User: The target is a DUF2218 domain-containing protein from Alphaproteobacteria: MSTIAAKVATPNGGKYVRQVCKHWSHKFEVEVEGDTGKVHFPSAVTTMAGDEEGIAIEITGEDKATLERLTEVVANHIDRFAFREGSLNYEWSWQ

The starting nanobody, numbered sequentially like the target, is: QVQLQESGGGLVQAGGSLRLSCAASEHTGYGLALGWFRQAPGKEREFVAAIKWISGRTYYADSVKGRFTISRDNAKRTQYLQMSSLKPEDTAVYYCAASTRSGSVSSPENYNYWGQGTQVTVSS

Predicted starting complex, target first:
């Protein structure tokens, strides 16, 4: 099991987490509590938490190559909801 | 459902130190804010310390500033309250808490998960 994580600065972190979790609830098993969420992909689990300072993201799974691809998927989906802010900065790191 | 478990309480002489731990049953999603509250007999539960998960910013009640330090270990899903220069007035049951939403860190109504508490007794 490996974990890759990022923190993203934004004043709208809670809103984006809720929006992304709602979007993915149509396709995956998603657990939501307040402004936190957990999305079960076939080969990994991602957790997201958002507040007025940003978003914390973790992706956990067996295959590092899969996790690296999922970082792009997660970032791209958040970016769709954050289009009015311009680019968000994702600093991904292995844990 | 997140479960919180405190440990590290006990009896200590005034001027001493104690480290409380709070372990969560789930990963990093157990809270946007992690806090400590305390309650002495016949008194209301009062705020002690909190840490915001994303920023790492810390908050303290005036009565404990400079003596207590809150921290966390994300890998162990554990937060800590290091208590130093303890006074008899610090005697209380200490509760850890977690909030899954934004709000005032010092307001107990903003916390939706609570531990069962650990007793700290400071003898003179």
């Amino acid at each position: 099991m490996s974990t890759i994580a990022a923190k993203v600065a934004t004043p709208n972190g809670g809103k984006y987490v809720r929006q992304v979790c709602k979007h993915w609830s149509h396709k995956f098993e998603v657990e939501v509590e307040g402004d936190t969420g957990k999305v079960h992909f076939p080969s990994a689990v991602t957790t997201m938490a958002g507040d007025e300072e940003g978003i914390a993201i973790e992706i956990t799974g067996e295959d590092k190559a899969t996790l690296e691809r999922l970082t792009e998927v997660v970032a791209n989906h958040i970016d769709r909801f954050a289009f009015r802010e311009g680019s968000l900065n994702y600093e991904w790191s292995w844990q | 459902q997140v479960q919180l478990q405190e440990s590290g309480g006990g009896l200590v002489q005034a001027g001493g130190s104690l480290r409380l731990s709070c372990a969560a049953s789930e990963h990093t999603g157990y809270g946007l804010a992690l806090g400590w509250f305390r309650q002495a007999p016949g008194k209301e539960r009062e705020f002690v310390a909190a840490i915001k998960w994303i920023s790492g910013r810390t908050y303290y009640a005036d009565s404990v500033k400079g003596r207590f330090t809150i921290s966390r270990d994300n890998a162990k899903r554990t937060q800590y309250l290091q208590m130093s220069s303890l006074k008899p007035e610090d005697t209380a049951v200490y509760y850890c808490a977690a909030s899954t939403r934004s709000g005032s860190v010092s307001s107990p109504e903003n916390y939706n998960y609570w531990g069962q508490g650990t007793q700290v007794t400071v003898s003179s």

Advisor: The structures here are computed, so every effect on binding is a prediction rather than a measurement.

User: What do G29F and N112H do to the nanobody?

Advisor: Together they are predicted to boost binding, and both enter the current lead. In CDR3, His112 keeps the hydrogen bond that asparagine makes to target Glu33 and also rests against that residue, while binder Tyr113 loses its hold there. Position 29 in CDR1 has no steady target contact before or after. The histidine ring may explain the gain, but neither mutation is tested alone.

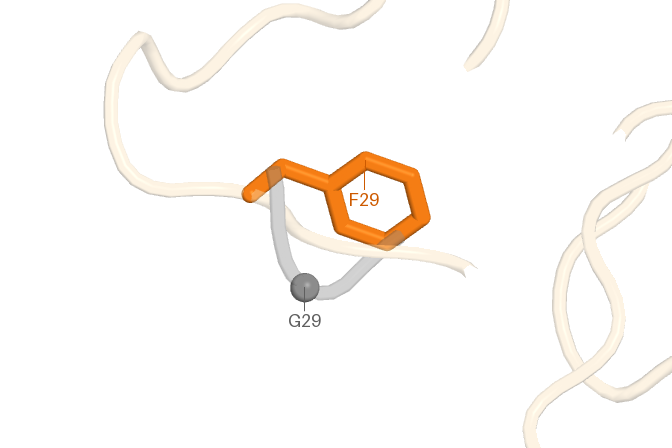
G29F is shown with the old residue gray and the new one orange; target residues, blue in other close-ups, are too distant to appear. In every panel, a dashed line is a polar contact in that particular model; the text counts only contacts that most of the models share.

User: How about T100P, R101H and Y113F?

Advisor: The calculation disfavors this CDR3 set. Pro100 preserves threonine's backbone hydrogen bond with target Asp35 and its contact with Glu33, but loses Thr36. Binder position 101 stays peripheral, and Phe113 settles against target Glu33. The lost Thr36 contact may outweigh that addition.

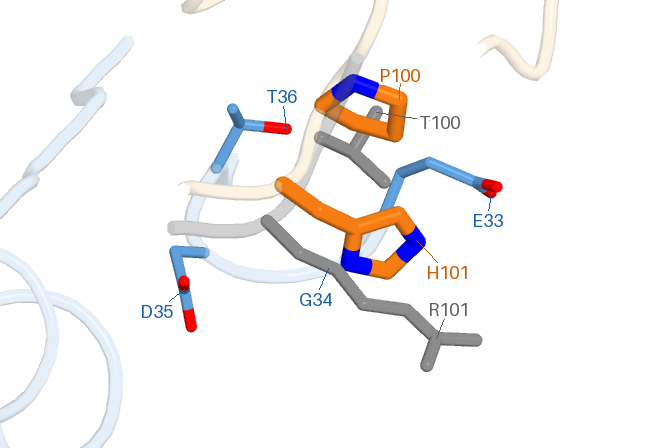
T100P and R101H appear with target Glu33, Gly34, Asp35 and Thr36.

User: What happens with Y30R, L32E and I54L?

Advisor: They are predicted to be very damaging. No reliable bound arrangement emerges, so only the old contacts offer clues. Binder Leu32 in CDR1 covers target Ala49, Gly50 and Asp51, where a glutamate could be repelled by the aspartate. Changing Ile54 in CDR2 may disturb the adjoining patch too.

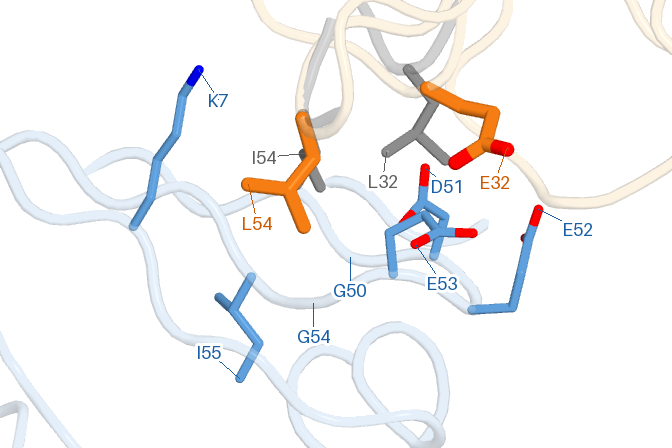
I54L and L32E are overlaid on the earlier design's pose, beside target Lys7 and Gly50 through Ile55.

User: And R57I, S102T and Y113L?

Advisor: This variant is a poorer predicted binder than the current lead. Thr102 in CDR3 gains a hydrogen bond to target Asp35, but replacing Arg57 in CDR2 removes a salt bridge with target Glu53, and Leu113 has no steady contact. Losing a charge pair on this acidic surface plausibly costs more than the new bond returns.

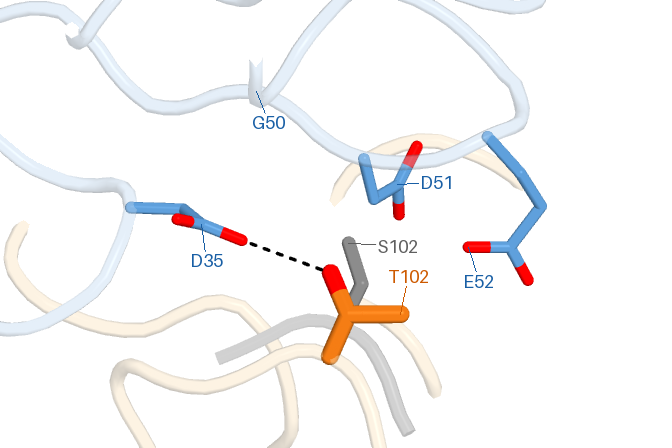
S102T is shown with target Asp35, Gly50, Asp51 and Glu52.

User: Where does a step with I54L, S102N and H112V land?

Advisor: It is predicted to diminish binding. Leu54 lacks isoleucine's backbone hydrogen bond to target Lys7 and its contacts with Gly50, Gly54 and Ile55, suggesting that branching matters even at equal size. Val112 still touches target Glu33, but its side chain cannot hydrogen-bond. A new bond from Asn102 to target Glu52 apparently does not compensate.

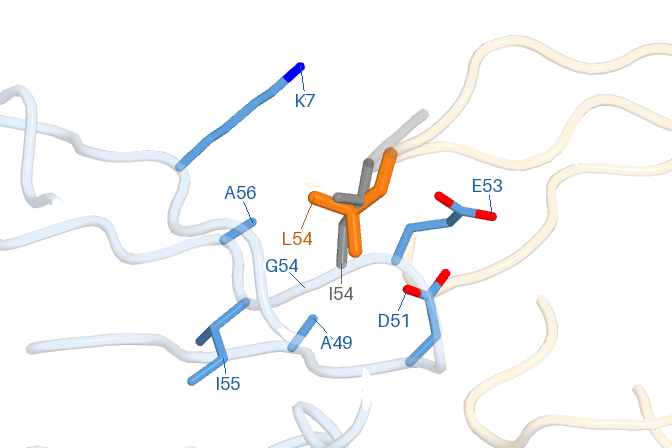
I54L appears among target residues including Lys7, Asp51, Gly54, Ile55 and Ala56.

User: What about S55R with H112L?

Advisor: The pair is disfavored by the calculation. Arg55 in CDR2 lies against target Glu53, which serine only grazes, but forms no salt bridge. Leu112 gives up the hydrogen bond to target Glu33, and binder Ile54 loses contact with target Ala56. As with valine, a purely nonpolar side chain at 112 may suit its acidic partner poorly.

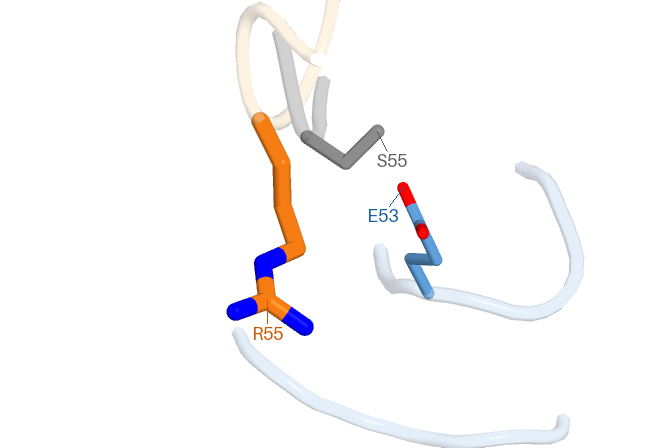
S55R is drawn beside target Glu53.

User: How do L32F, T100S and H112P fare?

Advisor: They give a far poorer predicted binder, with no dependable placement on the target. Phenylalanine may crowd Leu32's site, serine lacks the methyl group of Thr100, and proline cannot reproduce His112's hydrogen bond to target Glu33. Any of these could contribute.

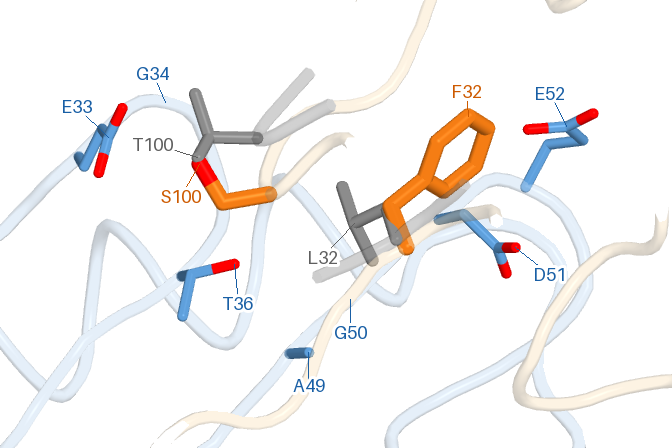
T100S and L32F appear with target Glu33, Gly34, Thr36 and Ala49 through Glu52.

User: What follows from Y30S, K52Q and S102A?

Advisor: Binding is predicted to diminish sharply, and the modeled complex is too uncertain to read. In the current lead, Tyr30 and Ser102 make little target contact, whereas Lys52 in CDR2 forms a salt bridge with target Glu52. Removing that positive charge is the likeliest cause, though it is not isolated.

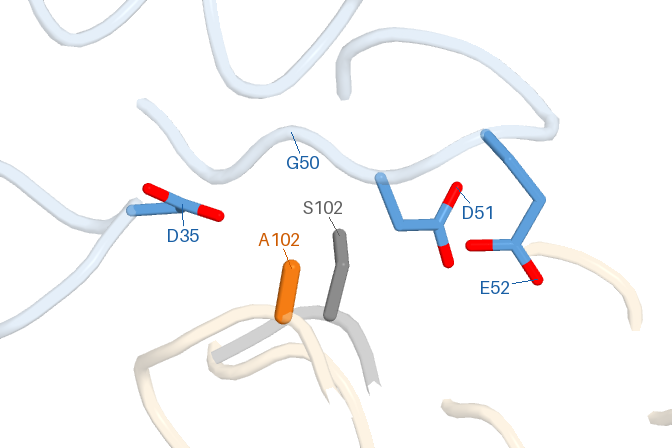
S102A is overlaid on the earlier design's pose, near target Asp35, Gly50, Asp51 and Glu52.

User: And W53I, S102R and E109D?

Advisor: These are predicted to be tolerated, with essentially no change, so the current lead stays. Ile53 in CDR2 gains a backbone hydrogen bond to target Lys7, and framework Arg72 no longer sits near that like charge. Arg102 leans on target Asp51, while CDR3 position 109 remains out of contact. The contacts do not explain why these apparent gains bring no benefit.

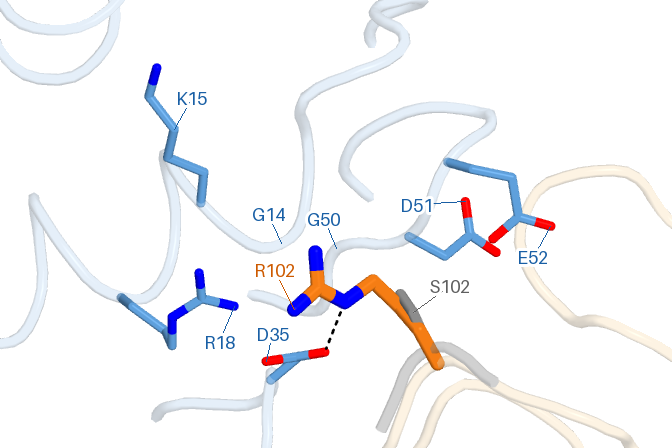
S102R is shown with target residues including Lys15, Arg18, Asp35 and Asp51.

User: What does I54V do alongside R57P?

Advisor: The calculation strongly disfavors them. The shorter Val54 keeps the backbone bond to target Lys7 and picks up Ala49, but loses Gly50 and Ala56. Pro57 abolishes the salt bridge with target Glu53 and may also distort CDR2 by restricting its backbone. Binder Tyr113 regains contact with target Glu33, apparently to little effect.

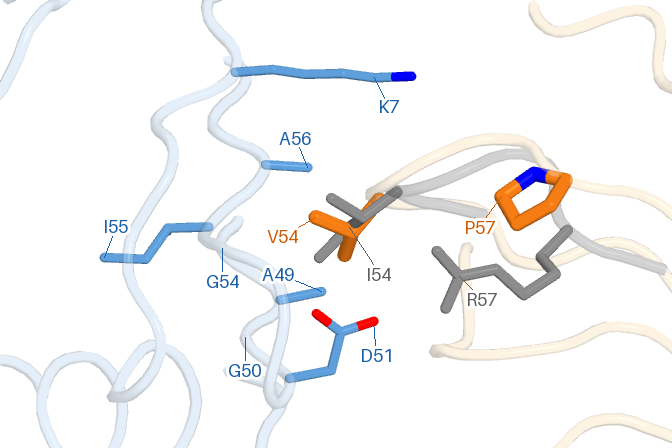
I54V and R57P appear with target residues including Lys7, Ala49, Gly50 and Ala56.

User: How about I54Y and R101Y?

Advisor: This step is predicted to be highly damaging. Tyr54 adds packing against target Lys7 and Glu53 but leaves Gly50 and Asp51, while Tyr101 makes firmer contact with target Gly34. The ring at 54 may fit isoleucine's site badly, although the contacts alone do not account for so large a drop.

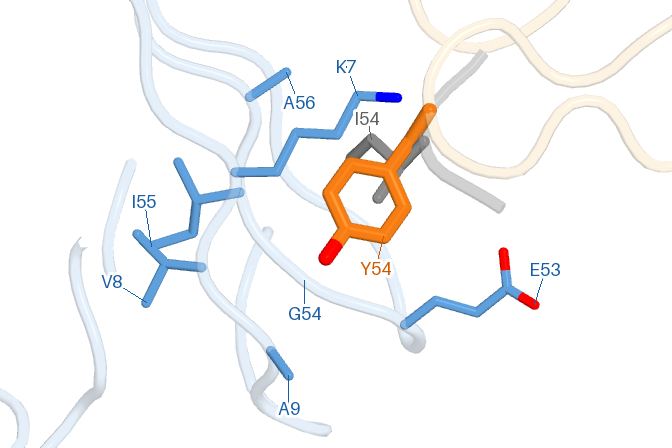
I54Y is drawn with target Lys7 through Ala9 and Glu53 through Ala56.

User: What comes of Y30R, I54P and S102K?

Advisor: The result is a much poorer predicted binder, without a trustworthy bound structure. Proline could both reshape CDR2 and remove Ile54's broad packing around target Gly54 and Ile55. The effects of the added charges at binder positions 30 and 102 cannot be separated from that.

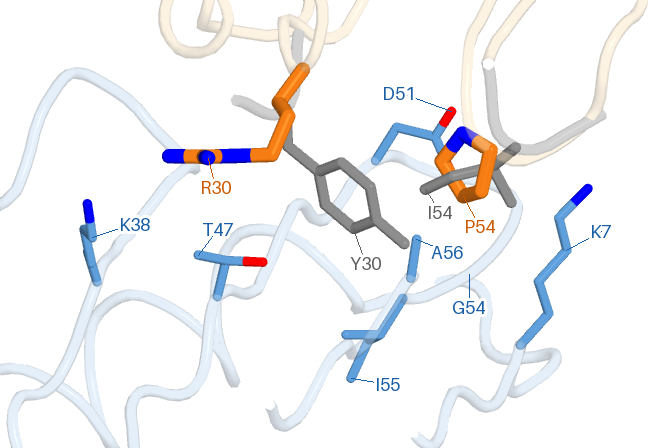
I54P and Y30R appear with target residues including Lys7, Lys38, Thr47 and Ile55.

User: And I54F, T100P and S102K?

Advisor: They are predicted to diminish binding greatly. Phe54 reaches target Lys7, Val8 and Ala9 while leaving Gly50, Asp51 and Ala56. Binder Arg57 loses its salt bridge, though Tyr30 gains contact with target Thr47. Pro100 and Lys102 retain their predecessors' contacts, so the displaced packing at 54 is the leading suspect.

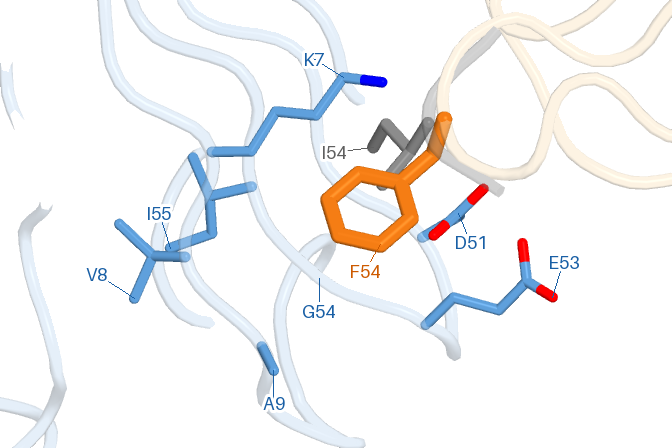
I54F is shown with target Lys7 through Ala9, Asp51 and Glu53 through Ile55.

User: What about I54A with T100N?

Advisor: This pair is heavily disfavored by the calculation, and its position on the target is unresolved. Alanine removes most of Ile54's hydrophobic surface, while asparagine changes the shape presented to target Glu33 and Thr36. Two contact patches probably suffer at once.

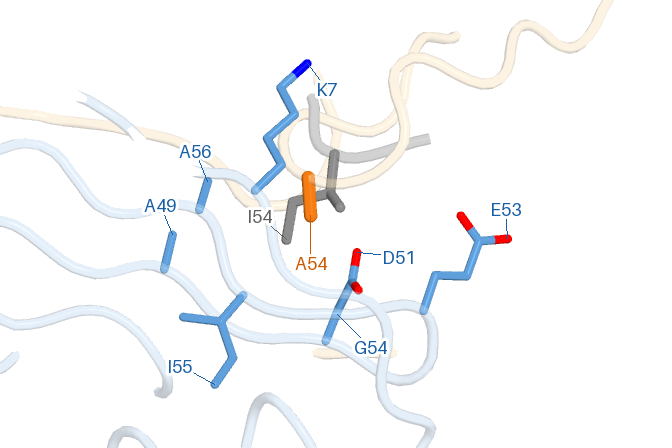
I54A appears with target Lys7, Ala49, Asp51 and Glu53 through Ala56.

User: How do Y30L, W53N and S55K fare?

Advisor: They are predicted to be highly advantageous, and all three join the current lead. Where Tyr30 has no steady contact, Leu30 in CDR1 lies across target Thr47, Met48, Ala49, Ala56 and Glu58. A compact aliphatic side chain plausibly suits this strand surface, where small alanines leave room for close packing.

In CDR2, Asn53 replaces a tryptophan that only brushes target Lys7 and takes over the backbone hydrogen bond from Ile54, which also loses target Gly50. Lys55 rests against target Glu53. Binder Arg57 loses its salt bridge, but Lys52 adds bridges to target Asp51 and Glu53, and binder Thr28 reaches target Thr60. Better packing and charge pairing may both contribute, and no single mutation can take the credit.

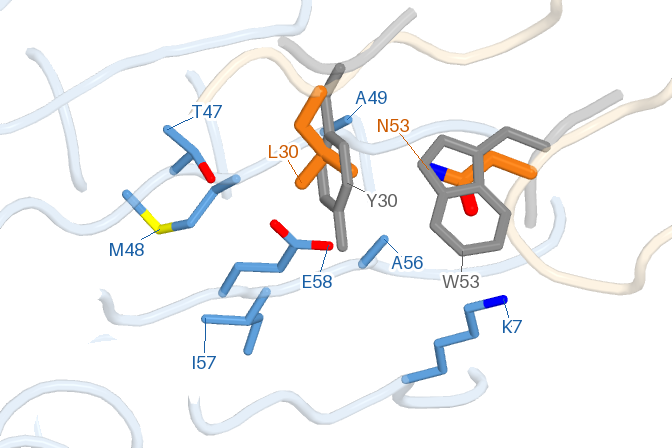
Y30L and W53N are shown with target Lys7, Thr47 through Ala49 and Ala56 through Glu58.

User: From there, what do L32F, I54R and T100H do?

Advisor: They are predicted to be severely damaging, leaving no credible model of the complex. Each puts a larger side chain where the current lead already meets the target closely, so crowding is plausible. Arg54 could also bring a positive charge near target Lys7.

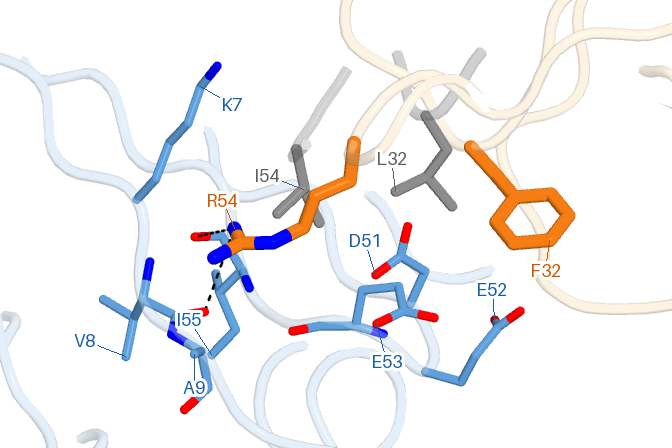
I54R and L32F appear with target Lys7 through Ala9, Asp51 through Glu53 and Ile55.

User: And L32V with I54L?

Advisor: That makes a poorer predicted binder. Val32 only skims target Ala49, Gly50 and Asp51, which leucine covers, and binder Lys52 loses its bridge to target Glu53. Leu54 gains a backbone hydrogen bond to target Lys7, and binder Ser102 gains bonds to target Asp35, but these seem insufficient to offset the losses.

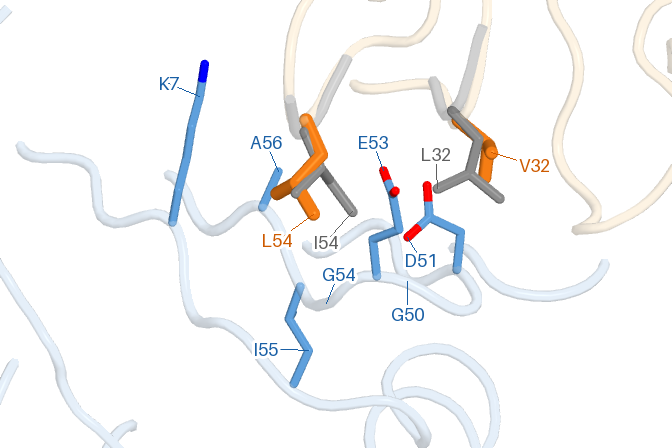
I54L and L32V are drawn with target Lys7, Gly50, Asp51 and Glu53 through Ala56.

User: What happens with T28I, L32V and Y113L?

Advisor: The calculation disfavors them by a wide margin. In CDR1, Ile28 lacks threonine's hydroxyl and loses both the hydrogen bond to target Lys38 and the contact with Thr60. Val32 holds only target Asp51, and Leu113 leaves target Glu33. Binder Leu30, Lys52 and His112 also lose interactions, suggesting a wider loosening despite a restored Arg57 salt bridge.

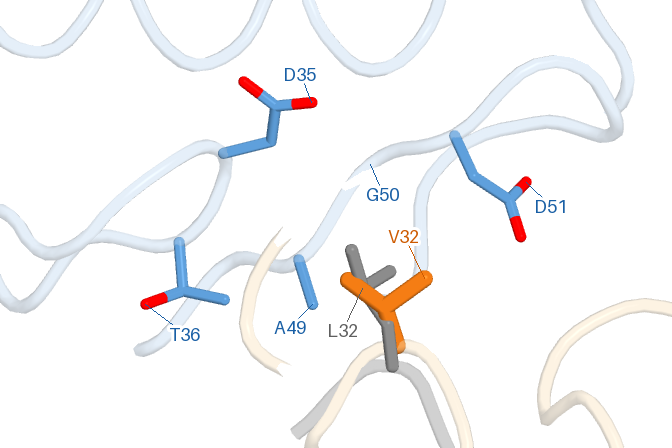
L32V is shown with target Asp35, Thr36 and Ala49 through Asp51.

User: How about L30N and L32Q?

Advisor: They are predicted to diminish binding substantially. Asn30 hydrogen-bonds to target Glu58, and Gln32 to target Thr36 and the backbones of Asp35 and Gly50, but most of the leucines' packing disappears. Binder Thr28 loses its contacts, Lys52 loses a salt bridge, and Glu26 comes near the like charge of target Glu58. Polar groups must shed water to bind, so the new hydrogen bonds may repay less than the hydrophobic contact they replace.

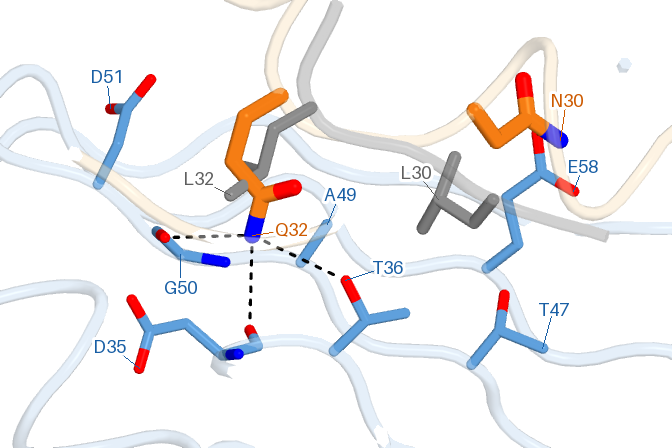
L32Q and L30N appear with target Asp35, Thr36, Thr47, Ala49 through Asp51 and Glu58.

User: Which design comes out best overall?

Advisor: The nanobody carrying G29F, Y30L, W53N, S55K and N112H is a far better predicted binder than the start, with a confidently modeled interface. Its sequence is: QVQLQESGGGLVQAGGSLRLSCAASEHTFLGLALGWFRQAPGKEREFVAAIKNIKGRTYYADSVKGRFTISRDNAKRTQYLQMSSLKPEDTAVYYCAASTRSGSVSSPENYHYWGQGTQVTVSS

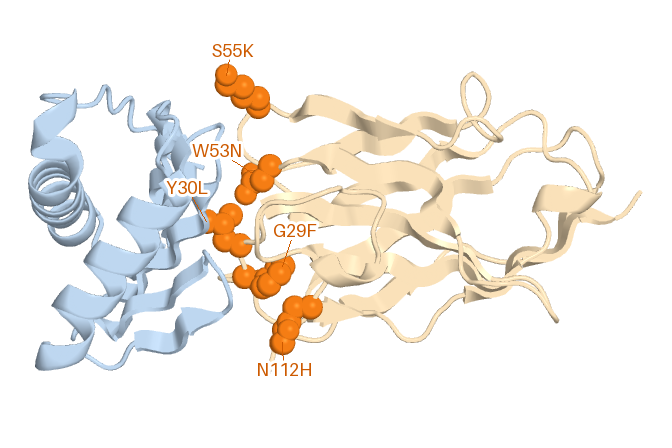
The final complex has the target pale blue and the binder pale orange, with side chains that differ from the start as orange spheres.

User: What does this target want from a binder?

Advisor: The predictions favor aliphatic side chains fitted to the target's strands: binder Leu30 and Leu32 around target Ala49, and binder Ile54 against target Gly54 through Ala56. Beside them, they favor positive charge facing target Asp51, Glu52 and Glu53, with binder Lys52 forming the salt bridges and Lys55 alongside.

Polar contacts complete the modeled interface. Binder Glu26 and Thr28 engage target Lys38, framework Arg77 pairs with target Glu58, and binder Asn53 makes a backbone bond to target Lys7. In CDR3, Thr100 meets target Glu33, Asp35 and Thr36, Ser102 bonds to target Glu52, and His112 bonds to target Glu33 with Tyr113 packed nearby.

The calculations argue against resizing or reshaping binder positions 32 and 54, making the two leucines polar, neutralizing Lys52, replacing Thr100, or removing the hydrogen-bonding groups at 28 and 112. Because every step combines mutations, these preferences for individual positions remain inferences.